# Reading a nanobody interface, mutation by mutation

The starting design is a 119-residue nanobody, modelled against an acidic, largely helical surface of a carrier domain-containing protein from Ideonella sakaiensis.

Target sequence: METARAWLDRVAEEDFGAGLAGLPEDAKLRDHGLDSLDVLELTMAVEDAFGCEIDDAEVGDIDNVTVGRMLDLLERHAGLRRA

Starting nanobody: QVQLVESGGGLVQPGGSLRLSCAASGFSLKDTNEYWVRQAPGKGPEWLSHMDSDGNKIKYTDSVKGRFTISRDNAKNTLYLQMNSLKPDDTAVYYCVARAGRRRASTYWGQGTQVTVSS

Residues are numbered sequentially along each chain, not by an antibody scheme. All structures and binding changes here are computed, and none has been checked by experiment.

The binder's Tyr35 and Trp47 cover a hydrophobic patch formed by target Leu37, Leu40 and Ile62, while its His50 and Lys59 rest on target Met44. Binder Asn33 hydrogen-bonds to target Glu41, and binder Lys57, Lys59, Arg99 and Arg104 form salt bridges with nearby carboxylates. Each round mutates the working design, the best so far.

## Round 1: Lys59Ala + Arg102Leu

Lys59 in CDR2 lies against target Met44 and pairs with Glu47, while Arg102 in CDR3 touches target Asp15. What happens when both become hydrophobic?

Prediction: The modelled interaction gets weaker, and no reliable pose emerges. Removing positive charge from this acidic site is a plausible cause, though neither mutation can be singled out. The starting design stays.

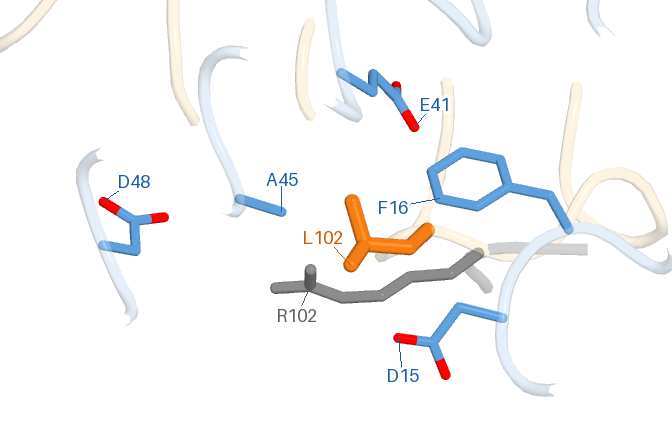
Arg102Leu near target Asp15, Phe16 and Glu41, with the old side chain gray, the new one orange and target residues blue. Each close-up shows one of several predicted models, with close polar atoms joined by dashes; a bond that most other predictions lack is treated as absent in the text.

## Round 2: Arg103Asn

Arg103 in CDR3 has no stable contact with the target. How does a short, neutral amide compare?

Prediction: The modelled interface is essentially unchanged. Asn103 only grazes target Asp15, so little seems to be gained or lost. The mutation is not kept.

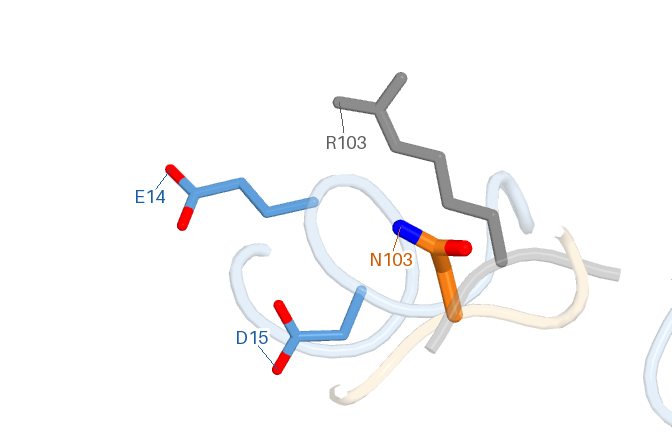
Arg103Asn beside target Glu14 and Asp15.

## Round 3: Tyr35Thr

Tyr35, by CDR1, covers target Leu37, Leu40 and Glu41 and hydrogen-bonds to that glutamate. What does a much smaller side chain do?

Prediction: Computed binding stays about level. Thr35 reaches only target Leu37, so the contacts do not explain the tolerance. Tyrosine remains.

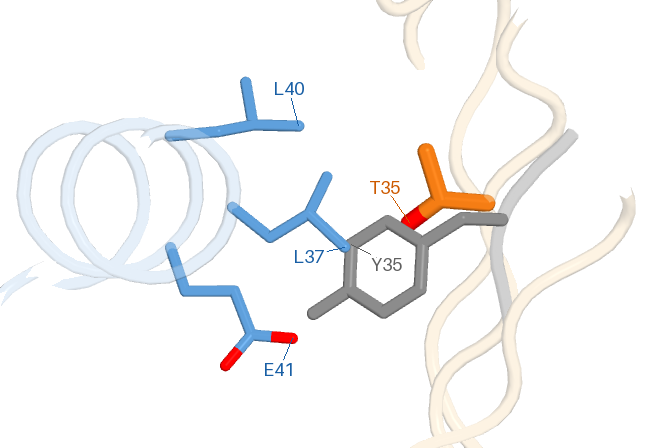
Tyr35Thr with target Leu37, Leu40 and Glu41.

## Round 4: Tyr35Phe + Lys57Arg

Tyr35 offers its hydroxyl to target Glu41, and Lys57 in CDR2 pairs with target Asp48. What follows from two conservative swaps?

Prediction: The modelled interface improves, and this becomes the working design. Phe35 keeps the packing without the hydrogen bond, Arg57 bridges target Glu47 as well as Asp48, and binder Arg103 reaches the backbone of target Glu14. Arginine's broad charged group may suit the adjacent carboxylates, but the credit belongs to the pair.

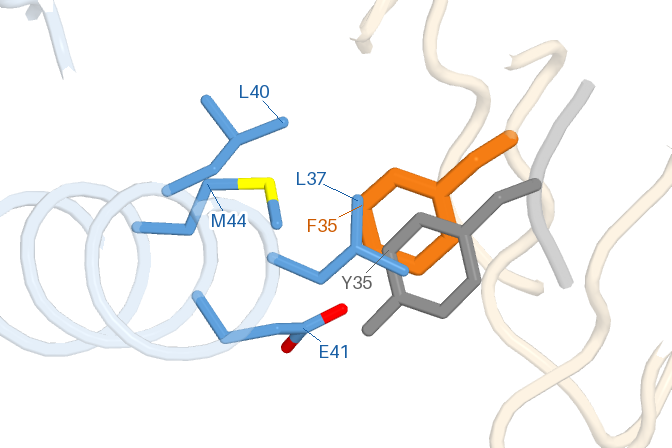
Tyr35Phe with target Leu37, Leu40, Glu41 and Met44.

## Round 5: Gly101Asp

Gly101 in CDR3 makes no lasting target contact. How does a negative charge fare here?

Prediction: There is no appreciable computed change, and glycine stays. Binder Arg99 picks up a salt bridge to target Asp35, but Asp101 stays off the surface, which probably spares it repulsion.

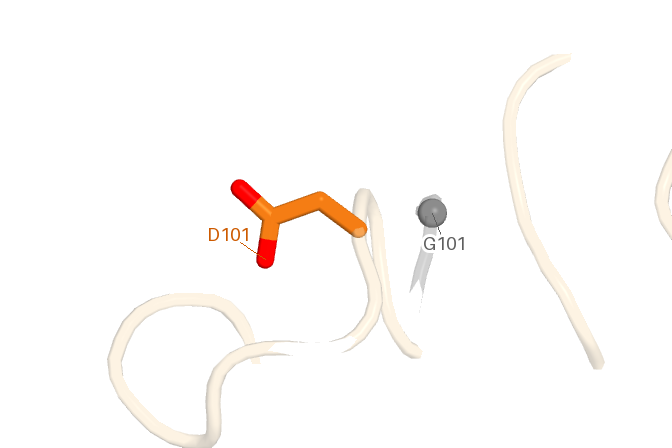
Gly101Asp, with no target residue close enough to draw.

## Round 6: Ala105Lys

Ala105 in CDR3 also lacks a steady partner. What does a positive charge do?

Prediction: This is a predicted gain and is carried forward. Lys105 forms no persistent contact, but binder His50 now hydrogen-bonds to target Glu41, and binder Thr61 and Asp62 to target Asp56. Binder Lys65 loses its bridge to target Asp56, and Arg104 its bond to the target's Gly33 backbone. Long-range attraction or a shifted pose may be responsible.

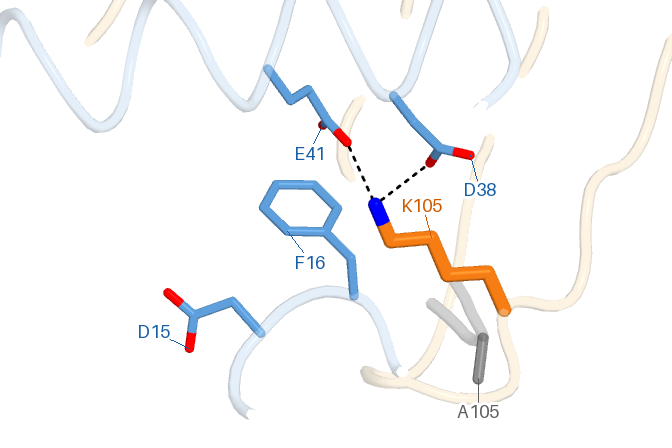
Ala105Lys with target Asp15, Phe16, Asp38 and Glu41.

## Round 7: Ala100Thr

Ala100 in CDR3 does not consistently touch the target. What comes of a branched, polar replacement?

Prediction: The modelled interaction gets stronger, so Thr100 joins the working design. It gains no stable contact, and an effect on loop shape is only a guess.

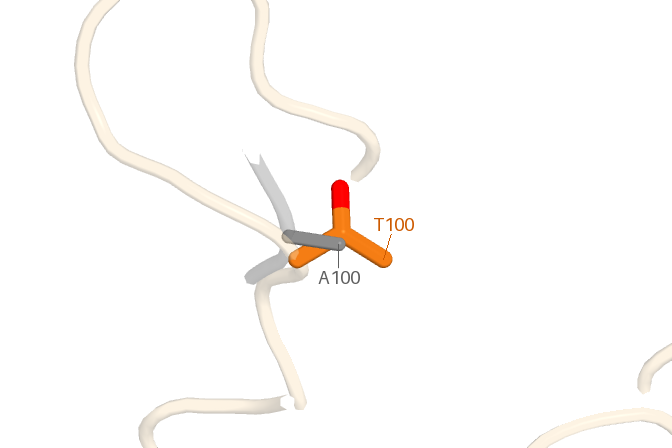
Ala100Thr, with no target residue near enough to show.

## Round 8: Arg57Ile + Arg99Tyr

Arg57 lies on target Met44 and bridges Glu47 and Asp48. Arg99 in CDR3 bridges target Asp35 and Asp38 and leans on Leu37. How do bulky neutral residues compare?

Prediction: The result is a large predicted loss, with no dependable pose, and both arginines stay. Neither replacement can form a salt bridge, which likely leaves both acidic clusters poorly matched.

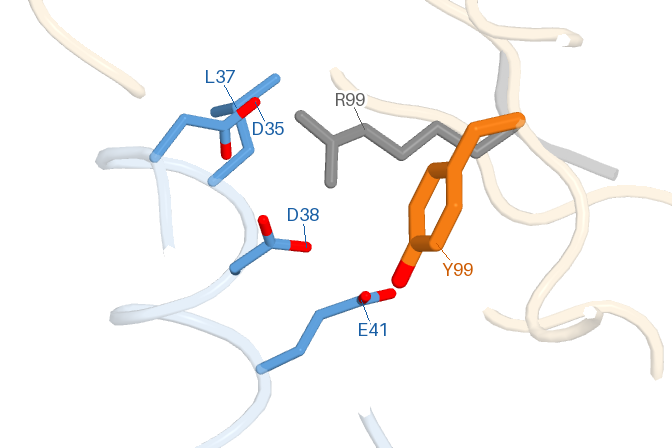
Arg99Tyr, with the variant laid onto the earlier design's pose, near target Asp35, Leu37, Asp38 and Glu41.

## Round 9: Asn33Tyr

Asn33 in CDR1 hydrogen-bonds to target Glu41. Tyrosine can also donate a hydrogen bond, so how does it compare?

Prediction: The modelled interface deteriorates sharply, and the binder has no trustworthy placement. The ring may be too large to put its hydroxyl where the amide sat. Asn33 is retained.

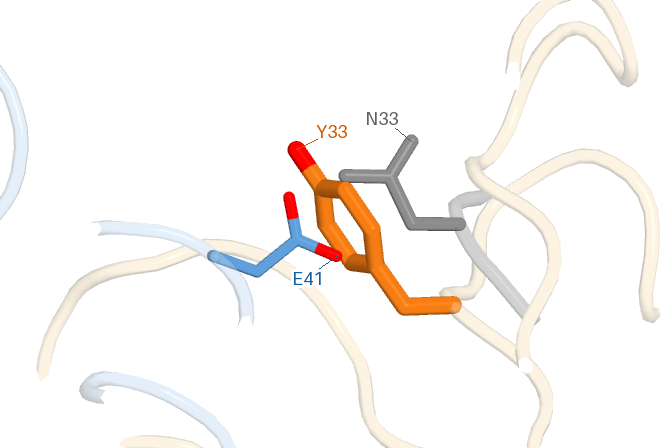
Asn33Tyr next to target Glu41.

## Round 10: Asp52Ser

Asp52 in CDR2 has no regular target partner. What does removing its negative charge do?

Prediction: A large predicted loss follows, so aspartate stays. Ser52 also stays off the target, but binder His50 loses its hydrogen bond to target Glu41. Asp52 may help organize its neighbours.

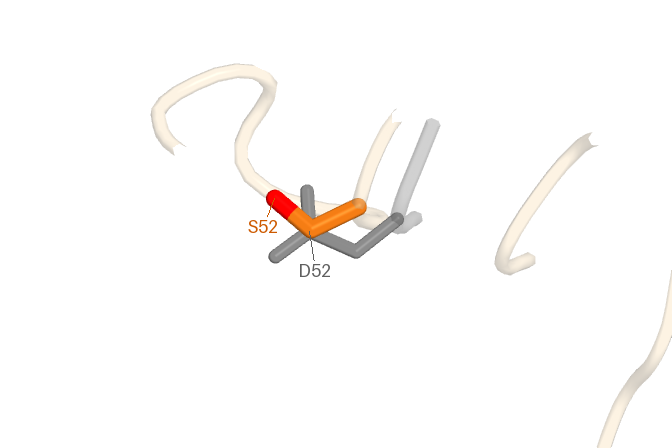
Asp52Ser, with no target residue within drawing range.

## Round 11: Arg57Tyr + Arg103Gln

Arg57 pairs with target Glu47 and Asp48, while Arg103 now binds target Glu13 through side chain and backbone. What if both become polar but neutral?

Prediction: The modelled interaction gets much weaker, and the pair is dropped. Tyr57 packs in the same area and hydrogen-bonds to target Glu47, while Gln103 disengages. Binder His50 leaves target Glu41, which binder Arg99 now bridges, and binder Asp52 nears the like-charged target Asp48. The new contacts apparently cannot replace the lost ones.

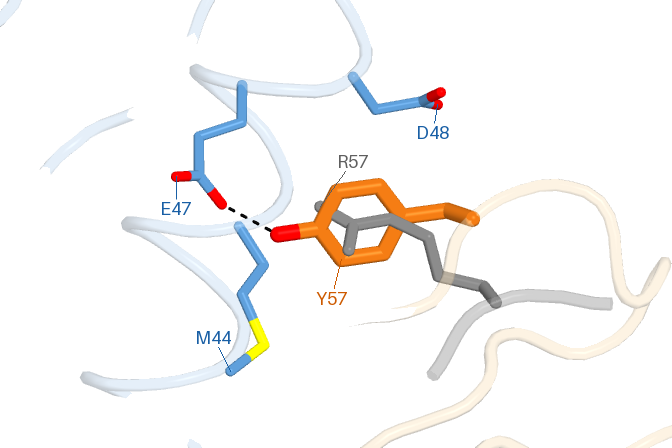
Arg57Tyr with target Met44, Glu47 and Asp48.

## Round 12: Arg102Tyr

Arg102 only brushes target Asp15 and Phe16. How does an aromatic ring fare at this edge?

Prediction: It gives a predicted loss and is discarded. Tyr102 does settle against target Asp15, but arginine's charge may be worth more near this acidic stretch.

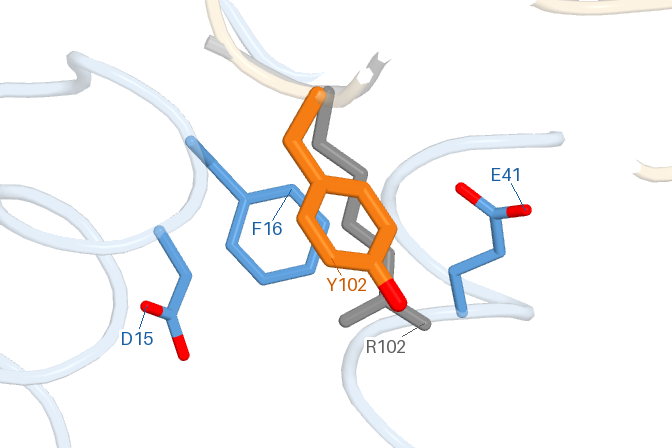
Arg102Tyr near target Asp15, Phe16 and Glu41.

## Round 13: Phe35His

Phe35 covers target Leu37, Leu40 and Glu41. What does a smaller, polar ring do?

Prediction: The modelled interface deteriorates greatly, and Phe35 stays. His35 leaves target Leu40 and hydrogen-bonds to Glu41, while binder Asn33 and His50 lose their bonds to that glutamate. Since threonine was tolerated earlier, this disruption is a likelier cause than size alone.

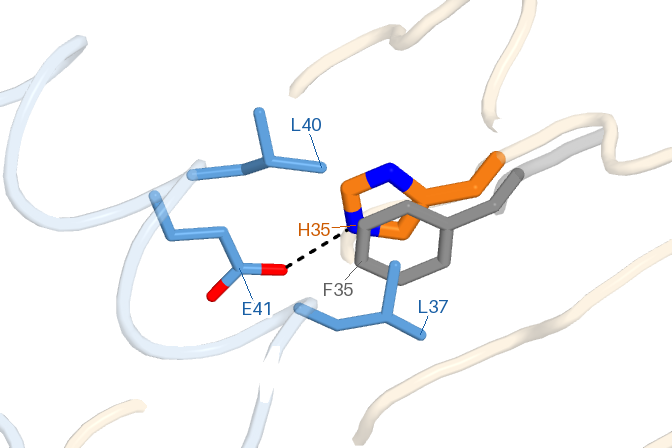
Phe35His with target Leu37, Leu40 and Glu41.

## Round 14: Phe35Tyr + Arg99His

Phe35 and Arg99 both touch target Leu37, and Arg99 also bridges target Asp35 and Asp38. What happens when tyrosine returns alongside a histidine?

Prediction: There is a large predicted loss and no convincing pose, so neither is kept. Short, mostly neutral histidine is the likelier cause, since Tyr35 allowed a pose at the start, but its effect is not isolated.

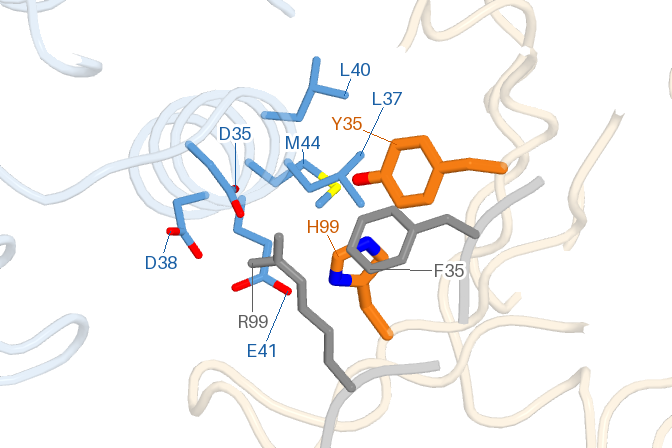
Phe35Tyr + Arg99His with target Asp35, Leu37, Asp38 and Glu41.

## Round 15: Lys59Tyr + Arg103Leu

Lys59 rests on target Met44 and pairs with Glu47, and Arg103 binds target Glu13. How does trading charge for hydrophobic surface work out?

Prediction: The modelled interaction becomes far weaker, and the pose is uncertain. Losing salt bridges in separate regions probably contributes. The working design is unchanged.

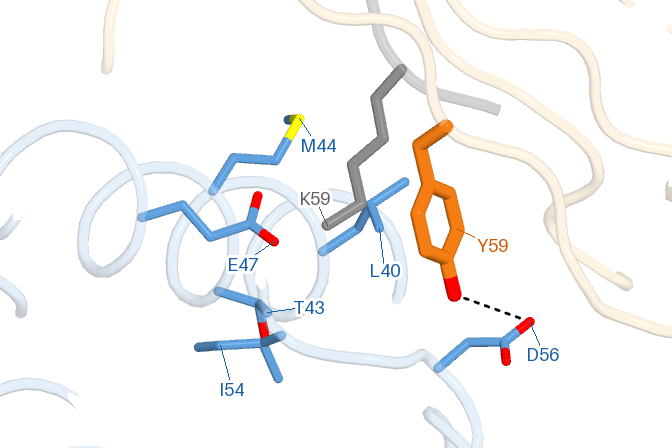
Lys59Tyr near target Thr43, Met44, Glu47 and Ile54.

## Round 16: Arg57Tyr + Arg99Leu

Arg57 engages target Met44, Glu47 and Asp48, and Arg99 engages target Asp35, Leu37 and Asp38. What do tyrosine and leucine make of these mixed surfaces?

Prediction: The pair brings a large predicted loss, without a credible pose, and is set aside. As in round 8, nonpolar packing seems a poor substitute for charge pairing.

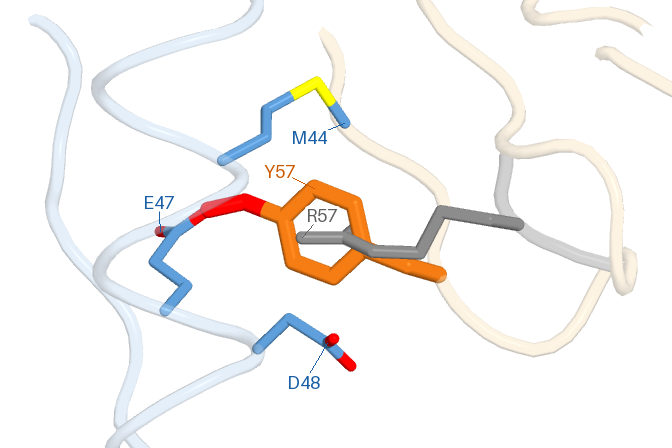
Arg57Tyr with target Met44, Glu47 and Asp48.

## Round 17: Thr32Val + Arg99Lys

Thr32 in CDR1 has no steady target contact, while Arg99 spans target Asp35, Leu37 and Asp38. What happens with valine and lysine?

Prediction: The modelled interface improves, and both are adopted. Lys99 preserves arginine's contacts, and Val32 stays off the target. Binder Val37 now meets target Leu37, while binder Lys65 loses a bridge to target Glu53. Keeping the charge probably makes the swap tolerable, but either mutation could supply the gain.

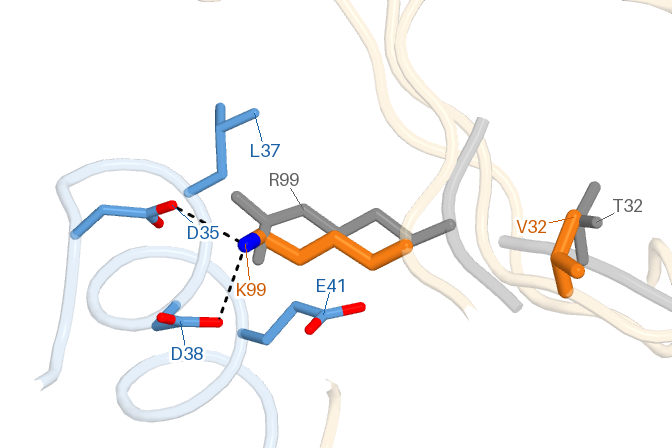
Thr32Val + Arg99Lys with target Asp35, Leu37, Asp38 and Glu41.

## Round 18: Arg104Leu

Arg104 in CDR3 lies on target Phe16, bridges Glu41 and hydrogen-bonds to the Asp15 backbone. How does leucine fare beside that phenylalanine?

Prediction: The modelled interaction gets weaker, so arginine stays. Leu104 holds no contact, and binder Trp47 loses touch with target Ile62. The site likely needs arginine's reach and polar tip.

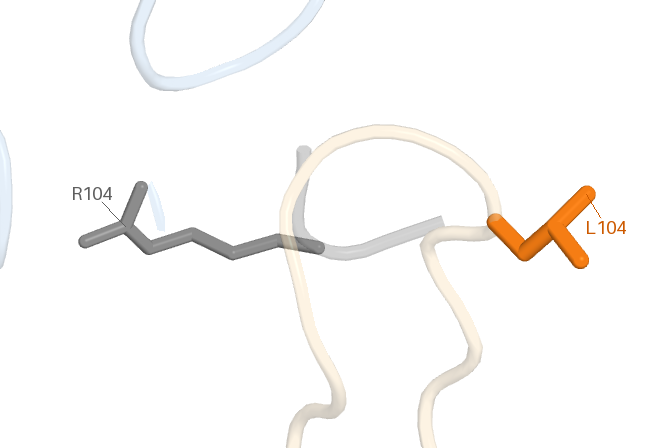
Arg104Leu, with the old binder laid onto the new pose and no target residue close enough to draw.

## The resulting design

The best design comes from round 17 and carries Thr32Val + Tyr35Phe + Lys57Arg + Arg99Lys + Ala100Thr + Ala105Lys. Its interface is confidently modelled, with a large predicted gain over the start.

Final nanobody: QVQLVESGGGLVQPGGSLRLSCAASGFSLKDVNEFWVRQAPGKGPEWLSHMDSDGNRIKYTDSVKGRFTISRDNAKNTLYLQMNSLKPDDTAVYYCVAKTGRRRKSTYWGQGTQVTVSS

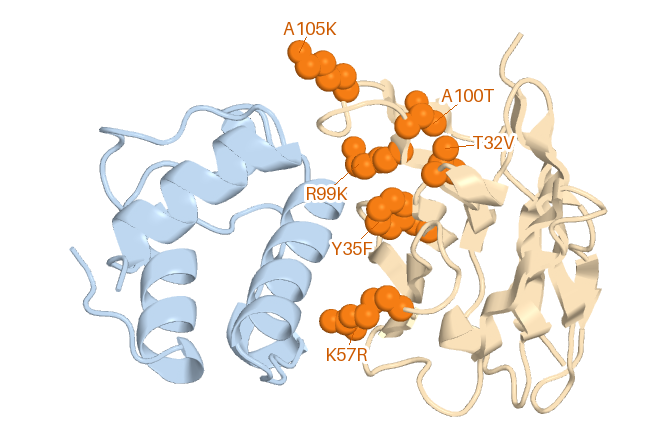
The final complex, with the target pale blue, the binder pale orange and side chains that differ from the start as orange spheres.

## What this target wants

The predictions favor a hydrophobic centre ringed by long, positive side chains. Binder Phe35, Val37, Trp47 and Val97 cover the patch of target Leu37, Leu40 and Ile62. Beside it, compact donors at binder Asn33 and His50 hold target Glu41.

Around the rim, binder Arg57 and Lys59 cross target Met44 toward Glu47 and Asp48, and lysine or arginine at binder position 99 meets target Asp35 and Asp38. Binder Arg103 and Arg104 cover target Phe16 while pairing with Glu13 and Glu41, respectively. The models also prefer Asp52, Thr100 and Lys105 in the binder, although none steadily touches the target.

The predictions argue against tyrosine at binder position 33, histidine at 35, and neutralizing the binder's salt-bridging residues. Most evidence for that last point comes from paired mutations, so it supports the overall charge pattern more firmly than any single position.